# Editing a minibinder against an ankyrin repeat surface

A surface rich in charged and polar side chains poses a chemical problem: a binder must displace water from those groups and offer suitable partners in return. The target here, three ankyrin repeats from Symmachiella, presented such a site, with acidic and basic residues interspersed among hydrophobic ones across its helices and loops.

Target sequence: MTSMIIGCGATAGGVNIWTAVEQNDPVAIKAYSDAGGSLDARSWDGSTPLIVAIDLEKRDSFKALLEHGADPDIITSGNRCATHLAALKDGTYWLKTALDLGADPNLEIMIDDRFRSGTPFRYAISNSSLENVRLLVEHGVDIDKTDSVGRHPIAQAAAQNDFEVVLYLLNQGADYKNARRGNRAFIEIIEQKWRDRSDYRKTEIRKQVETVHAWLKEHD

Starting minibinder sequence: PTKLQERIKELQEVVSELNQRDEELSEKEKKKVMKKIKKAGKEFRKKRKNGELTQDEAKDLFIVLLQLPDKKRILGKEVVKVIKEIIDEIRSL

Computed backbone of the complex, before any changes:
Amino acid sequence: MTSMIIGCGATAGGVNIWTAVEQNDPVAIKAYSDAGGSLDARSWDGSTPLIVAIDLEKRDSFKALLEHGADPDIITSGNRCATHLAALKDGTYWLKTALDLGADPNLEIMIDDRFRSGTPFRYAISNSSLENVRLLVEHGVDIDKTDSVGRHPIAQAAAQNDFEVVLYLLNQGADYKNARRGNRAFIEIIEQKWRDRSDYRKTEIRKQVETVHAWLKEHD
Amino acid sequence: PTKLQERIKELQEVVSELNQRDEELSEKEKKKVMKKIKKAGKEFRKKRKNGELTQDEAKDLFIVLLQLPDKKRILGKEVVKVIKEIIDEIRSL
Repeated sequence: MTSMIIGCGATAGGVNIWTAVEQNDPVAIKAYSDAGGSLDARSWDGSTPLIVAIDLEKRDSFKALLEHGADPDIITSGNRCATHLAALKDGTYWLKTALDLGADPNLEIMIDDRFRSGTPFRYAISNSSLENVRLLVEHGVDIDKTDSVGRHPIAQAAAQNDFEVVLYLLNQGADYKNARRGNRAFIEIIEQKWRDRSDYRKTEIRKQVETVHAWLKEHD
Repeated sequence: PTKLQERIKELQEVVSELNQRDEELSEKEKKKVMKKIKKAGKEFRKKRKNGELTQDEAKDLFIVLLQLPDKKRILGKEVVKVIKEIIDEIRSL
């Protein structure tokens, strides 16, 4: 195992933070922190211990880092941030743990070329993660907050054929009449998907778009 | 520019394209992306074995590869698996 190429300040109290994280060792993380080690140290690639923990799926390390004050809002190389990555994970452990320990559910970061931005909610939507979408809505995020190019979350979910998320957001009071993705209104997107529904091979997707379409007709 | 730098640029273009994508890639599109990823991995391994890999090349490849798994819904499971294998190799340097 190669633990080379570790940033300055990686060892305190006889503990190397990168090794402690990789070993999923909350006791070592606490000892490192108690000895004055920085929980926001940077590796050679610019990652923080928190980013490494989530990348390596070290649950106990992730929680311990947050409990001892690691900053989940640090943006690392490749425009990566712990809470946004947590929103991309299967299940709610990562996102719930981050939110419970003080992560900002509304933190907006650049996604790519400096003009696009995203919140943890947008990440959960883009990954079609209904469980994490629900969690963020329960934390009071603005379900209608557009991205930097004016796209509404519910319209993006529709464009992705993620009709379970669409139906959920409709039932949460999303502003469906004004929602857009680019030049296309959300309602137009659903109408087209409904008209073309025979193209879906999976019966469940077909049923879902029919349910969304019926919802819209009932609330017309 | 070296062959590895060319492969990295190709992957940067893939990231940019995927950021605009709503739906999962077709099987044909996945195959094209997989081929680019495997070519980058091959060049990386060649330079590592020959002692020719610079720290800047390793970092640039790592960063672009880290951005790709964030698109797992679009790329699919098999493509992401290969990306993660290369990421793990770079971490083990």

Nothing was measured at the bench, and all structures and effects on binding described here were computed predictions.

The 93-residue binder met the target through helix 1, the loop after it, and helices 3 and 4. In each round, a script edited the best design so far, called the reference, and the variant was compared with it.

## Round 1: F62V, R73S and L93K

Together, F62V, R73S and L93K were predicted to be strongly deleterious. On binder helix 3, Phe62 had rested against target Trp44 and Asp45, while Arg73 had hydrogen-bonded to target Gln160 and the Ser126 backbone. The binder's terminal Leu93 had only grazed the target. The variant could not be placed reliably, so lost reach at positions 62 and 73 was only a possible explanation.

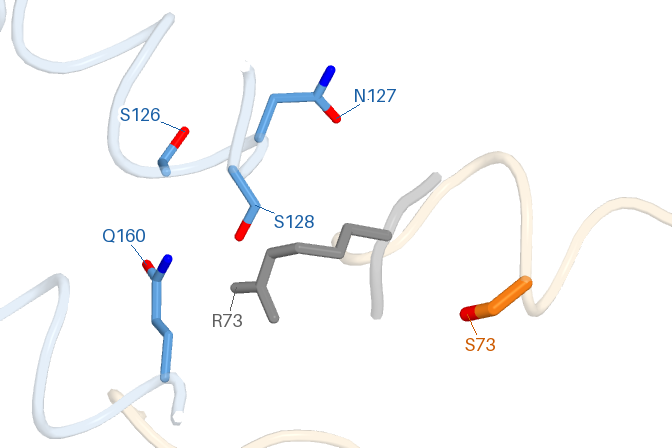
R73S overlaid on the reference pose, with the old side chain gray, the new one orange, and target Ser126, Asn127 and Gln160 blue. Dashes in these pictures mark polar contacts in a single prediction; the text goes by what most predictions agree on, which may be fewer bonds.

## Round 2: Q20Y and E23K

The pairing of Q20Y and E23K was also predicted to be highly deleterious. Binder Gln20, on helix 1, had brushed target Arg116 and Arg181, and Glu23, in the following loop, had formed a salt bridge with target Lys193. Added bulk or reversed charge could have interfered, but no dependable complex emerged to distinguish them.

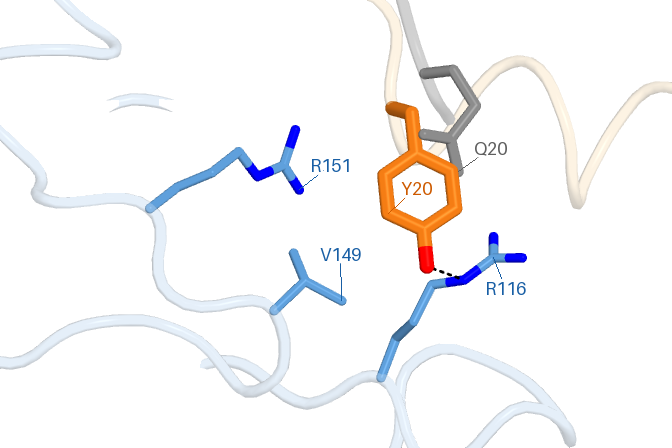
Q20Y beside target Arg116, Val149 and Arg151.

## Round 3: D22S, L66W and D70V

A large deleterious effect was predicted for D22S, L66W and D70V. Binder Asp22 and Asp70 had formed salt bridges with target Arg181 and Arg80, respectively, and binder Leu66 had also leaned on Arg80. Serine and valine could supply neither charge, and tryptophan demanded more room, although the variant's binding geometry remained uncertain.

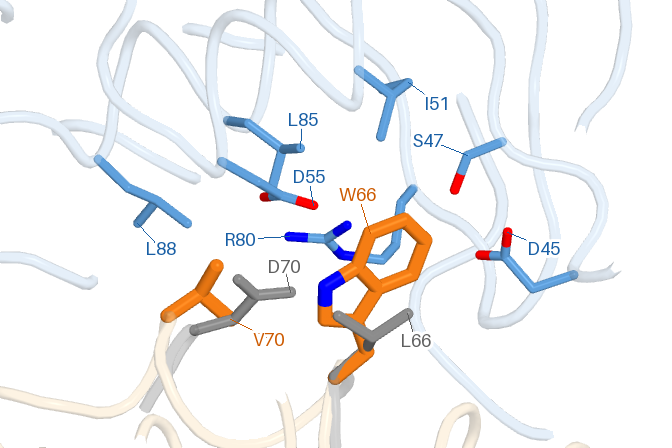
L66W and D70V overlaid on the reference pose, near target Asp45, Asp55, Arg80 and Leu88.

## Round 4: Q67E and K72E

Q67E and K72E, both on helix 3, were predicted to be severely deleterious. Binder Gln67 had lightly touched target Gly78, and binder Lys72 had paired with target Asp90. Glutamate at 72 may have turned attraction into repulsion, but it was not tried alone, and the variant had no trustworthy placement.

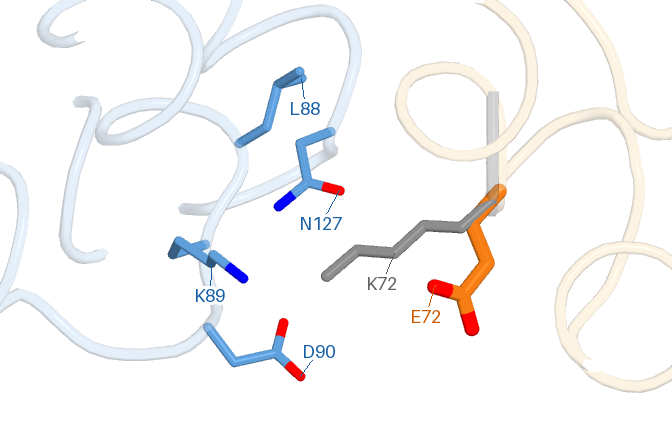
K72E near target Leu88, Lys89 and Asp90.

## Round 5: D70T and R73M

For D70T with R73M, the prediction was again strongly deleterious. Binder Thr70 still touched target Leu88 but lacked the salt bridge to Arg80. Binder Met73 lay against target Asn127 and Ser128 without arginine's hydrogen bonds. Packing alone apparently did not compensate for the combined loss of polar interactions.

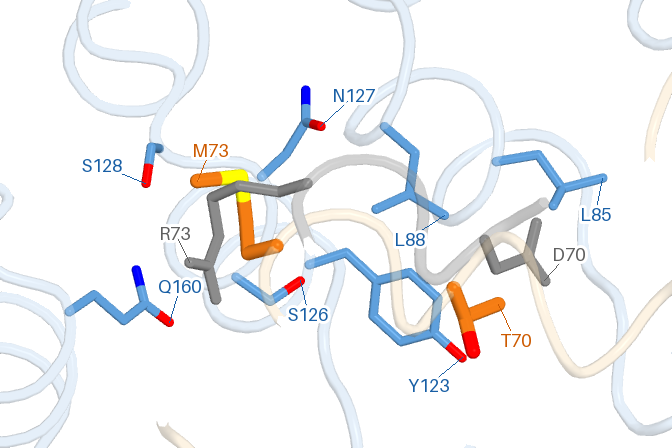
R73M and D70T with target Leu88, Ser126, Asn127, Ser128 and Gln160.

## Round 6: L66K

The single edit L66K was predicted to be beneficial, and the variant became the reference. Leucine at this helix 3 position had simply rested against target Arg80. Lysine kept that contact and added salt bridges to target Asp45 and Asp55, plus a hydrogen bond to Ser47. Its hydrocarbon stem could pack much as leucine had, while its charged tip reached an acidic patch. Those gains presumably outweighed repulsion from the nearby Arg80.

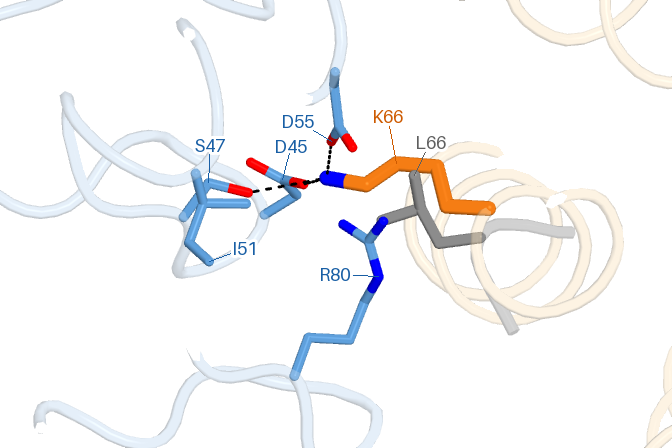
L66K among target Asp45, Ser47, Asp55 and Arg80.

## Round 7: D60N

D60N was predicted to be neutral and was not kept. Neither aspartate nor asparagine at this helix 3 position made lasting contact with the target, which probably explained why removing the charge mattered little.

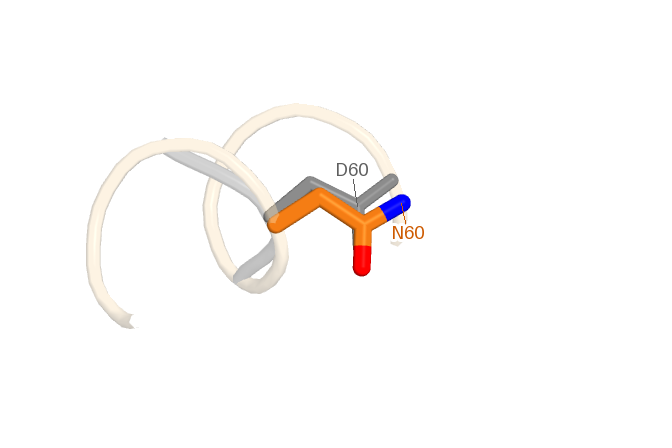
D60N, with no target residue close enough to draw.

## Round 8: F62L, K66R and R73F

Combining F62L, K66R and R73F was predicted to be highly deleterious. Binder Leu62 still met target Trp44 and Asp45, but binder Arg66 bridged only to Asp45, losing Asp55. Binder Phe73 touched target Gln160 without hydrogen bonding. Elsewhere, binder Lys72 gained a hydrogen bond to the target Leu88 backbone, while the losses included binder Glu23's salt bridge. A poorer polar network was a plausible cause, though no edit could be singled out.

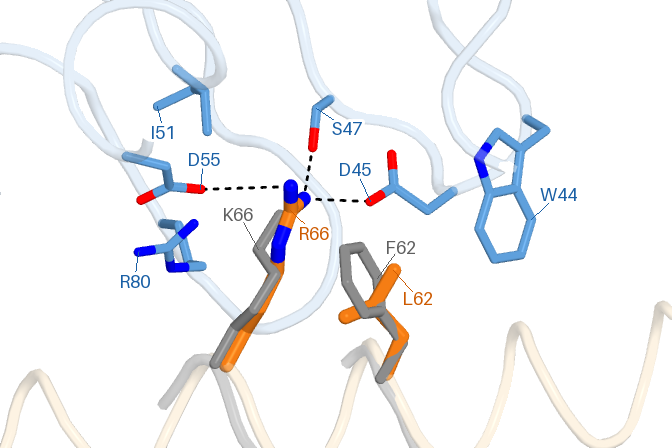
K66R and F62L beside target Trp44, Asp45, Asp55 and Arg80.

## Round 9: F62H, I63Y and R91K

F62H, I63Y and R91K had a strongly deleterious predicted effect. Binder His62 retained phenylalanine's partners, and binder Tyr63 covered target Gly78 as well as Ser77. On helix 4, Lys91 touched target Ile5, whereas the reference's Arg91 had touched target Leu56. The damage may have been indirect, since the binder's unedited Lys66 lost its links to target Ser47 and Asp55.

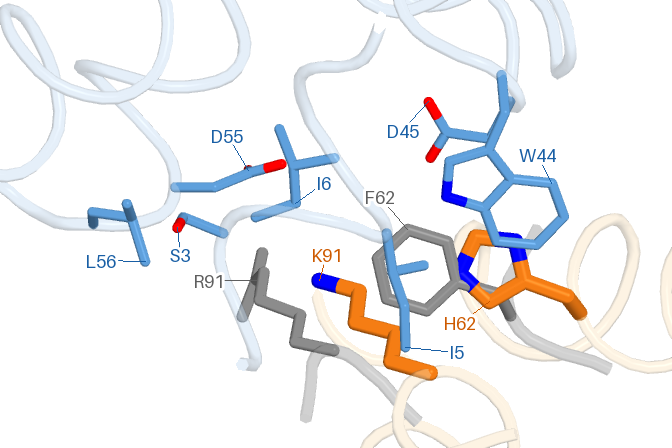
R91K and F62H with target Ile5, Trp44, Asp45 and Leu56.

## Round 10: R91E

On its own, R91E was predicted to be severely deleterious. Glutamate gave up the contact with target Leu56 and found no steady replacement. Binder Lys66 also lost its contacts with target Asp45, Ser47 and Arg80, and a new salt bridge from binder Asp22 to target Arg151 did not compensate. Arg91 had paired with target Asp55 in the starting design, suggesting that a negative charge here sat unfavorably near the acidic patch.

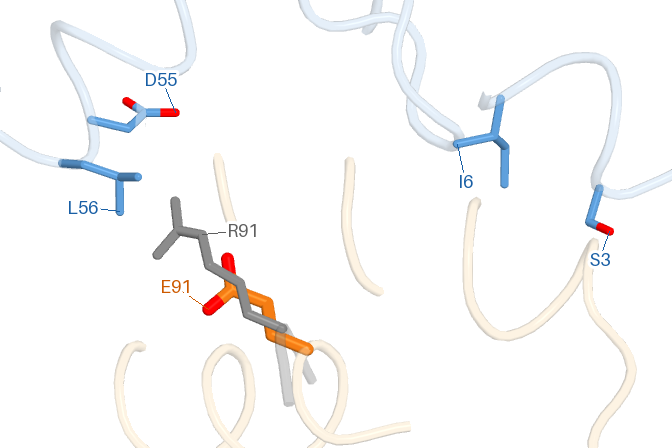
R91E near target Ser3, Ile6, Asp55 and Leu56.

## Round 11: F62R, I63V and R91K

The set F62R, I63V and R91K was predicted to be neutral, leaving the reference unchanged. Binder Arg62 preserved the packing against target Trp44 and Asp45 and added a salt bridge to the latter. Binder Val63 still met target Ser77, while Lys91 made only glancing contacts. Binder Lys66 lost its hydrogen bond but kept both salt bridges. Because round 9 shared R91K, the difference between these variants lay at positions 62 and 63.

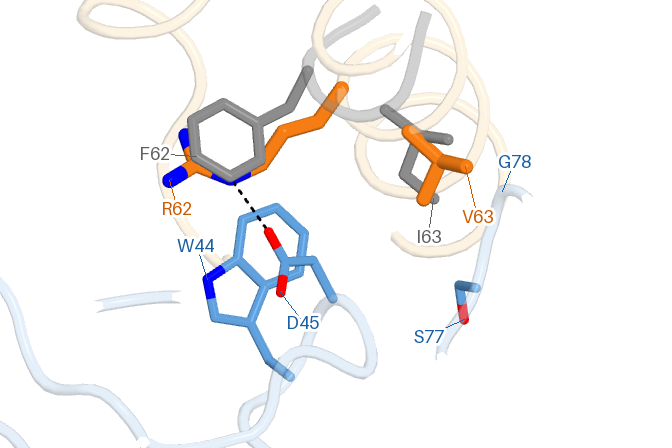
F62R and I63V against target Trp44, Asp45, Ser77 and Gly78.

## Round 12: K59R and I83V

A beneficial effect was predicted for K59R with I83V, and both were carried forward. On helix 3, Arg59 kept lysine's contacts with target Trp44 and Asp45 and added a hydrogen bond to the Trp44 backbone. Binder Asn19 also gained contact with target Ile111, while Val83, on helix 4, had no steady target partner. Arginine's extra hydrogen-bond donors offered one explanation, but the two edits were never separated.

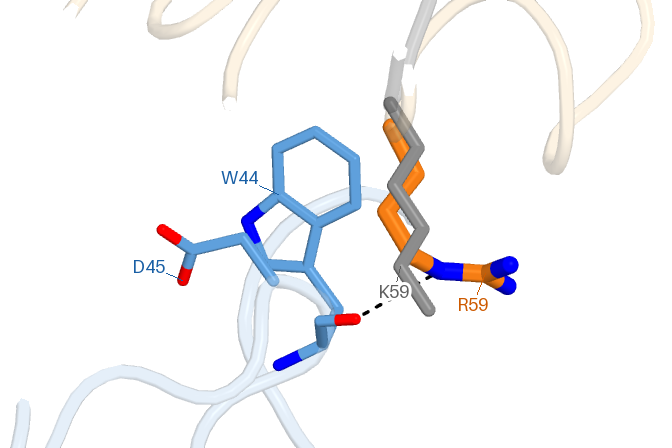
K59R beside target Trp44 and Asp45.

## Round 13: P69M, I74L and V80I

P69M, I74L and V80I were jointly predicted to be beneficial and entered the reference. None of these positions on helices 3 and 4 steadily contacted the target, before or after. Elsewhere, binder Gln20 moved from target Phe115 to Arg116, binder Asp22 gained packing against target Arg181, and binder Gln67 hydrogen-bonded to the target Gly78 backbone. Replacing a helical proline or adjusting internal packing might have helped, but the contacts did not establish a cause.

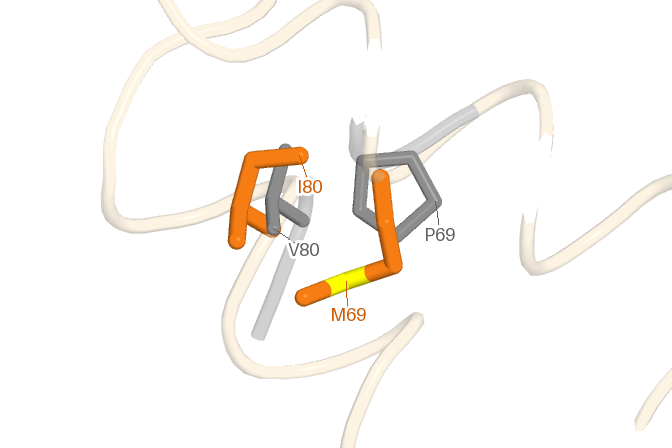
P69M and V80I, with no target residue near enough to show.

## Round 14: D56E

The prediction for D56E was neutral, and the edit was set aside. It lengthened a helix 3 side chain while preserving its charge, and neither version consistently reached the target.

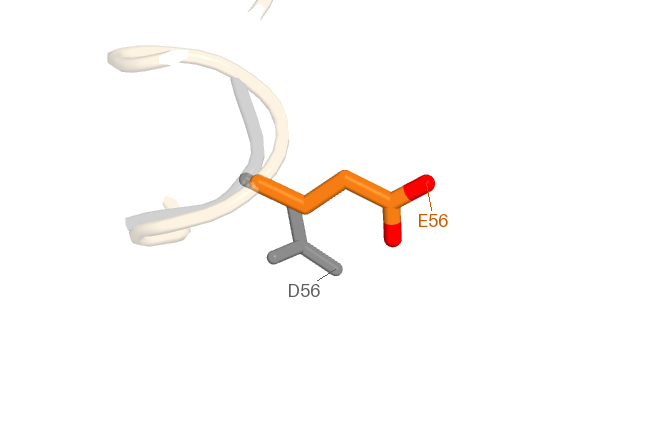
D56E, with no target residue within drawing range.

## Round 15: E23K and R73Y

E23K with R73Y was predicted to be neutral, so the reference stood. Binder Lys23 lost the salt bridge to target Lys193. Binder Tyr73 gave up arginine's hydrogen bonds and lay against target Leu88, Ser126 and Asn127, while binder Asp70 lost contact with Leu88. Aromatic packing may have offset the polar losses. E23K had also appeared in round 2, with another partner and reference, illustrating how little a grouped outcome can reveal about one edit.

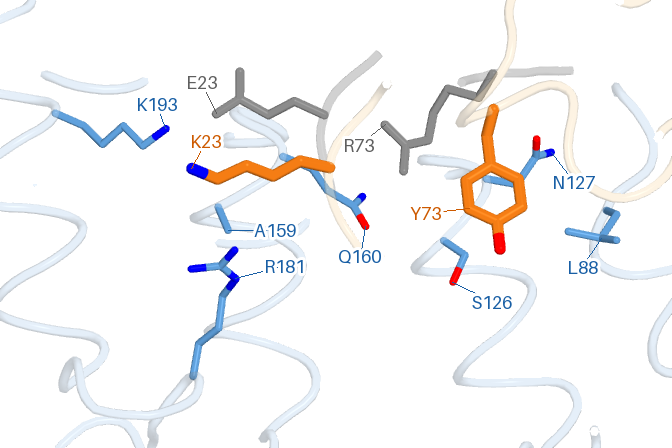
R73Y and E23K with target Leu88, Ser126, Asn127 and Lys193.

## The resulting design

The best design came from round 13 and carried K59R, L66K, P69M, I74L, V80I and I83V. It was predicted to be a large improvement over the start.

Final sequence: PTKLQERIKELQEVVSELNQRDEELSEKEKKKVMKKIKKAGKEFRKKRKNGELTQDEARDLFIVLKQLMDKKRLLGKEVIKVVKEIIDEIRSL

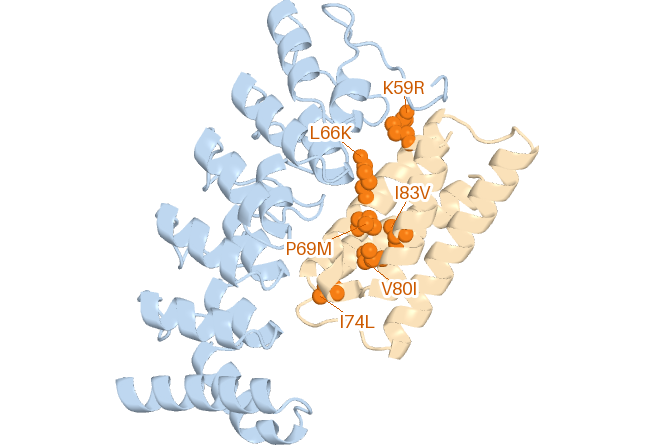
The final complex, with the target pale blue, the binder pale orange, and side chains changed from the start as orange spheres.

## What the predictions favored

Binder helix 3 carried much of the modelled interface. The clearest preference was for lysine at 66, reaching target Asp45, Ser47 and Asp55. Around it, the favored design placed Arg59 and Phe62 against target Trp44 and Asp45, Ile63 against target Ser77, and acidic Asp70 opposite target Arg80. Binder Arg73 donated hydrogen bonds to target Ser126 and Gln160. Arginine at 62, valine at 63 and tyrosine at 73 were tolerated in particular combinations.

Beyond that helix, the binder's acidic Asp22 and Glu23 complemented target Arg181 and Lys193, although Glu23 was replaceable in one setting. Binder Ile90 and Arg91 packed against target Trp44 and Leu56, respectively.

The predictions argued most directly against glutamate at binder position 91. Less conclusively, they disfavored combinations that removed Asp70's charge, reversed Lys72's, or cost position 66 one of its salt bridges.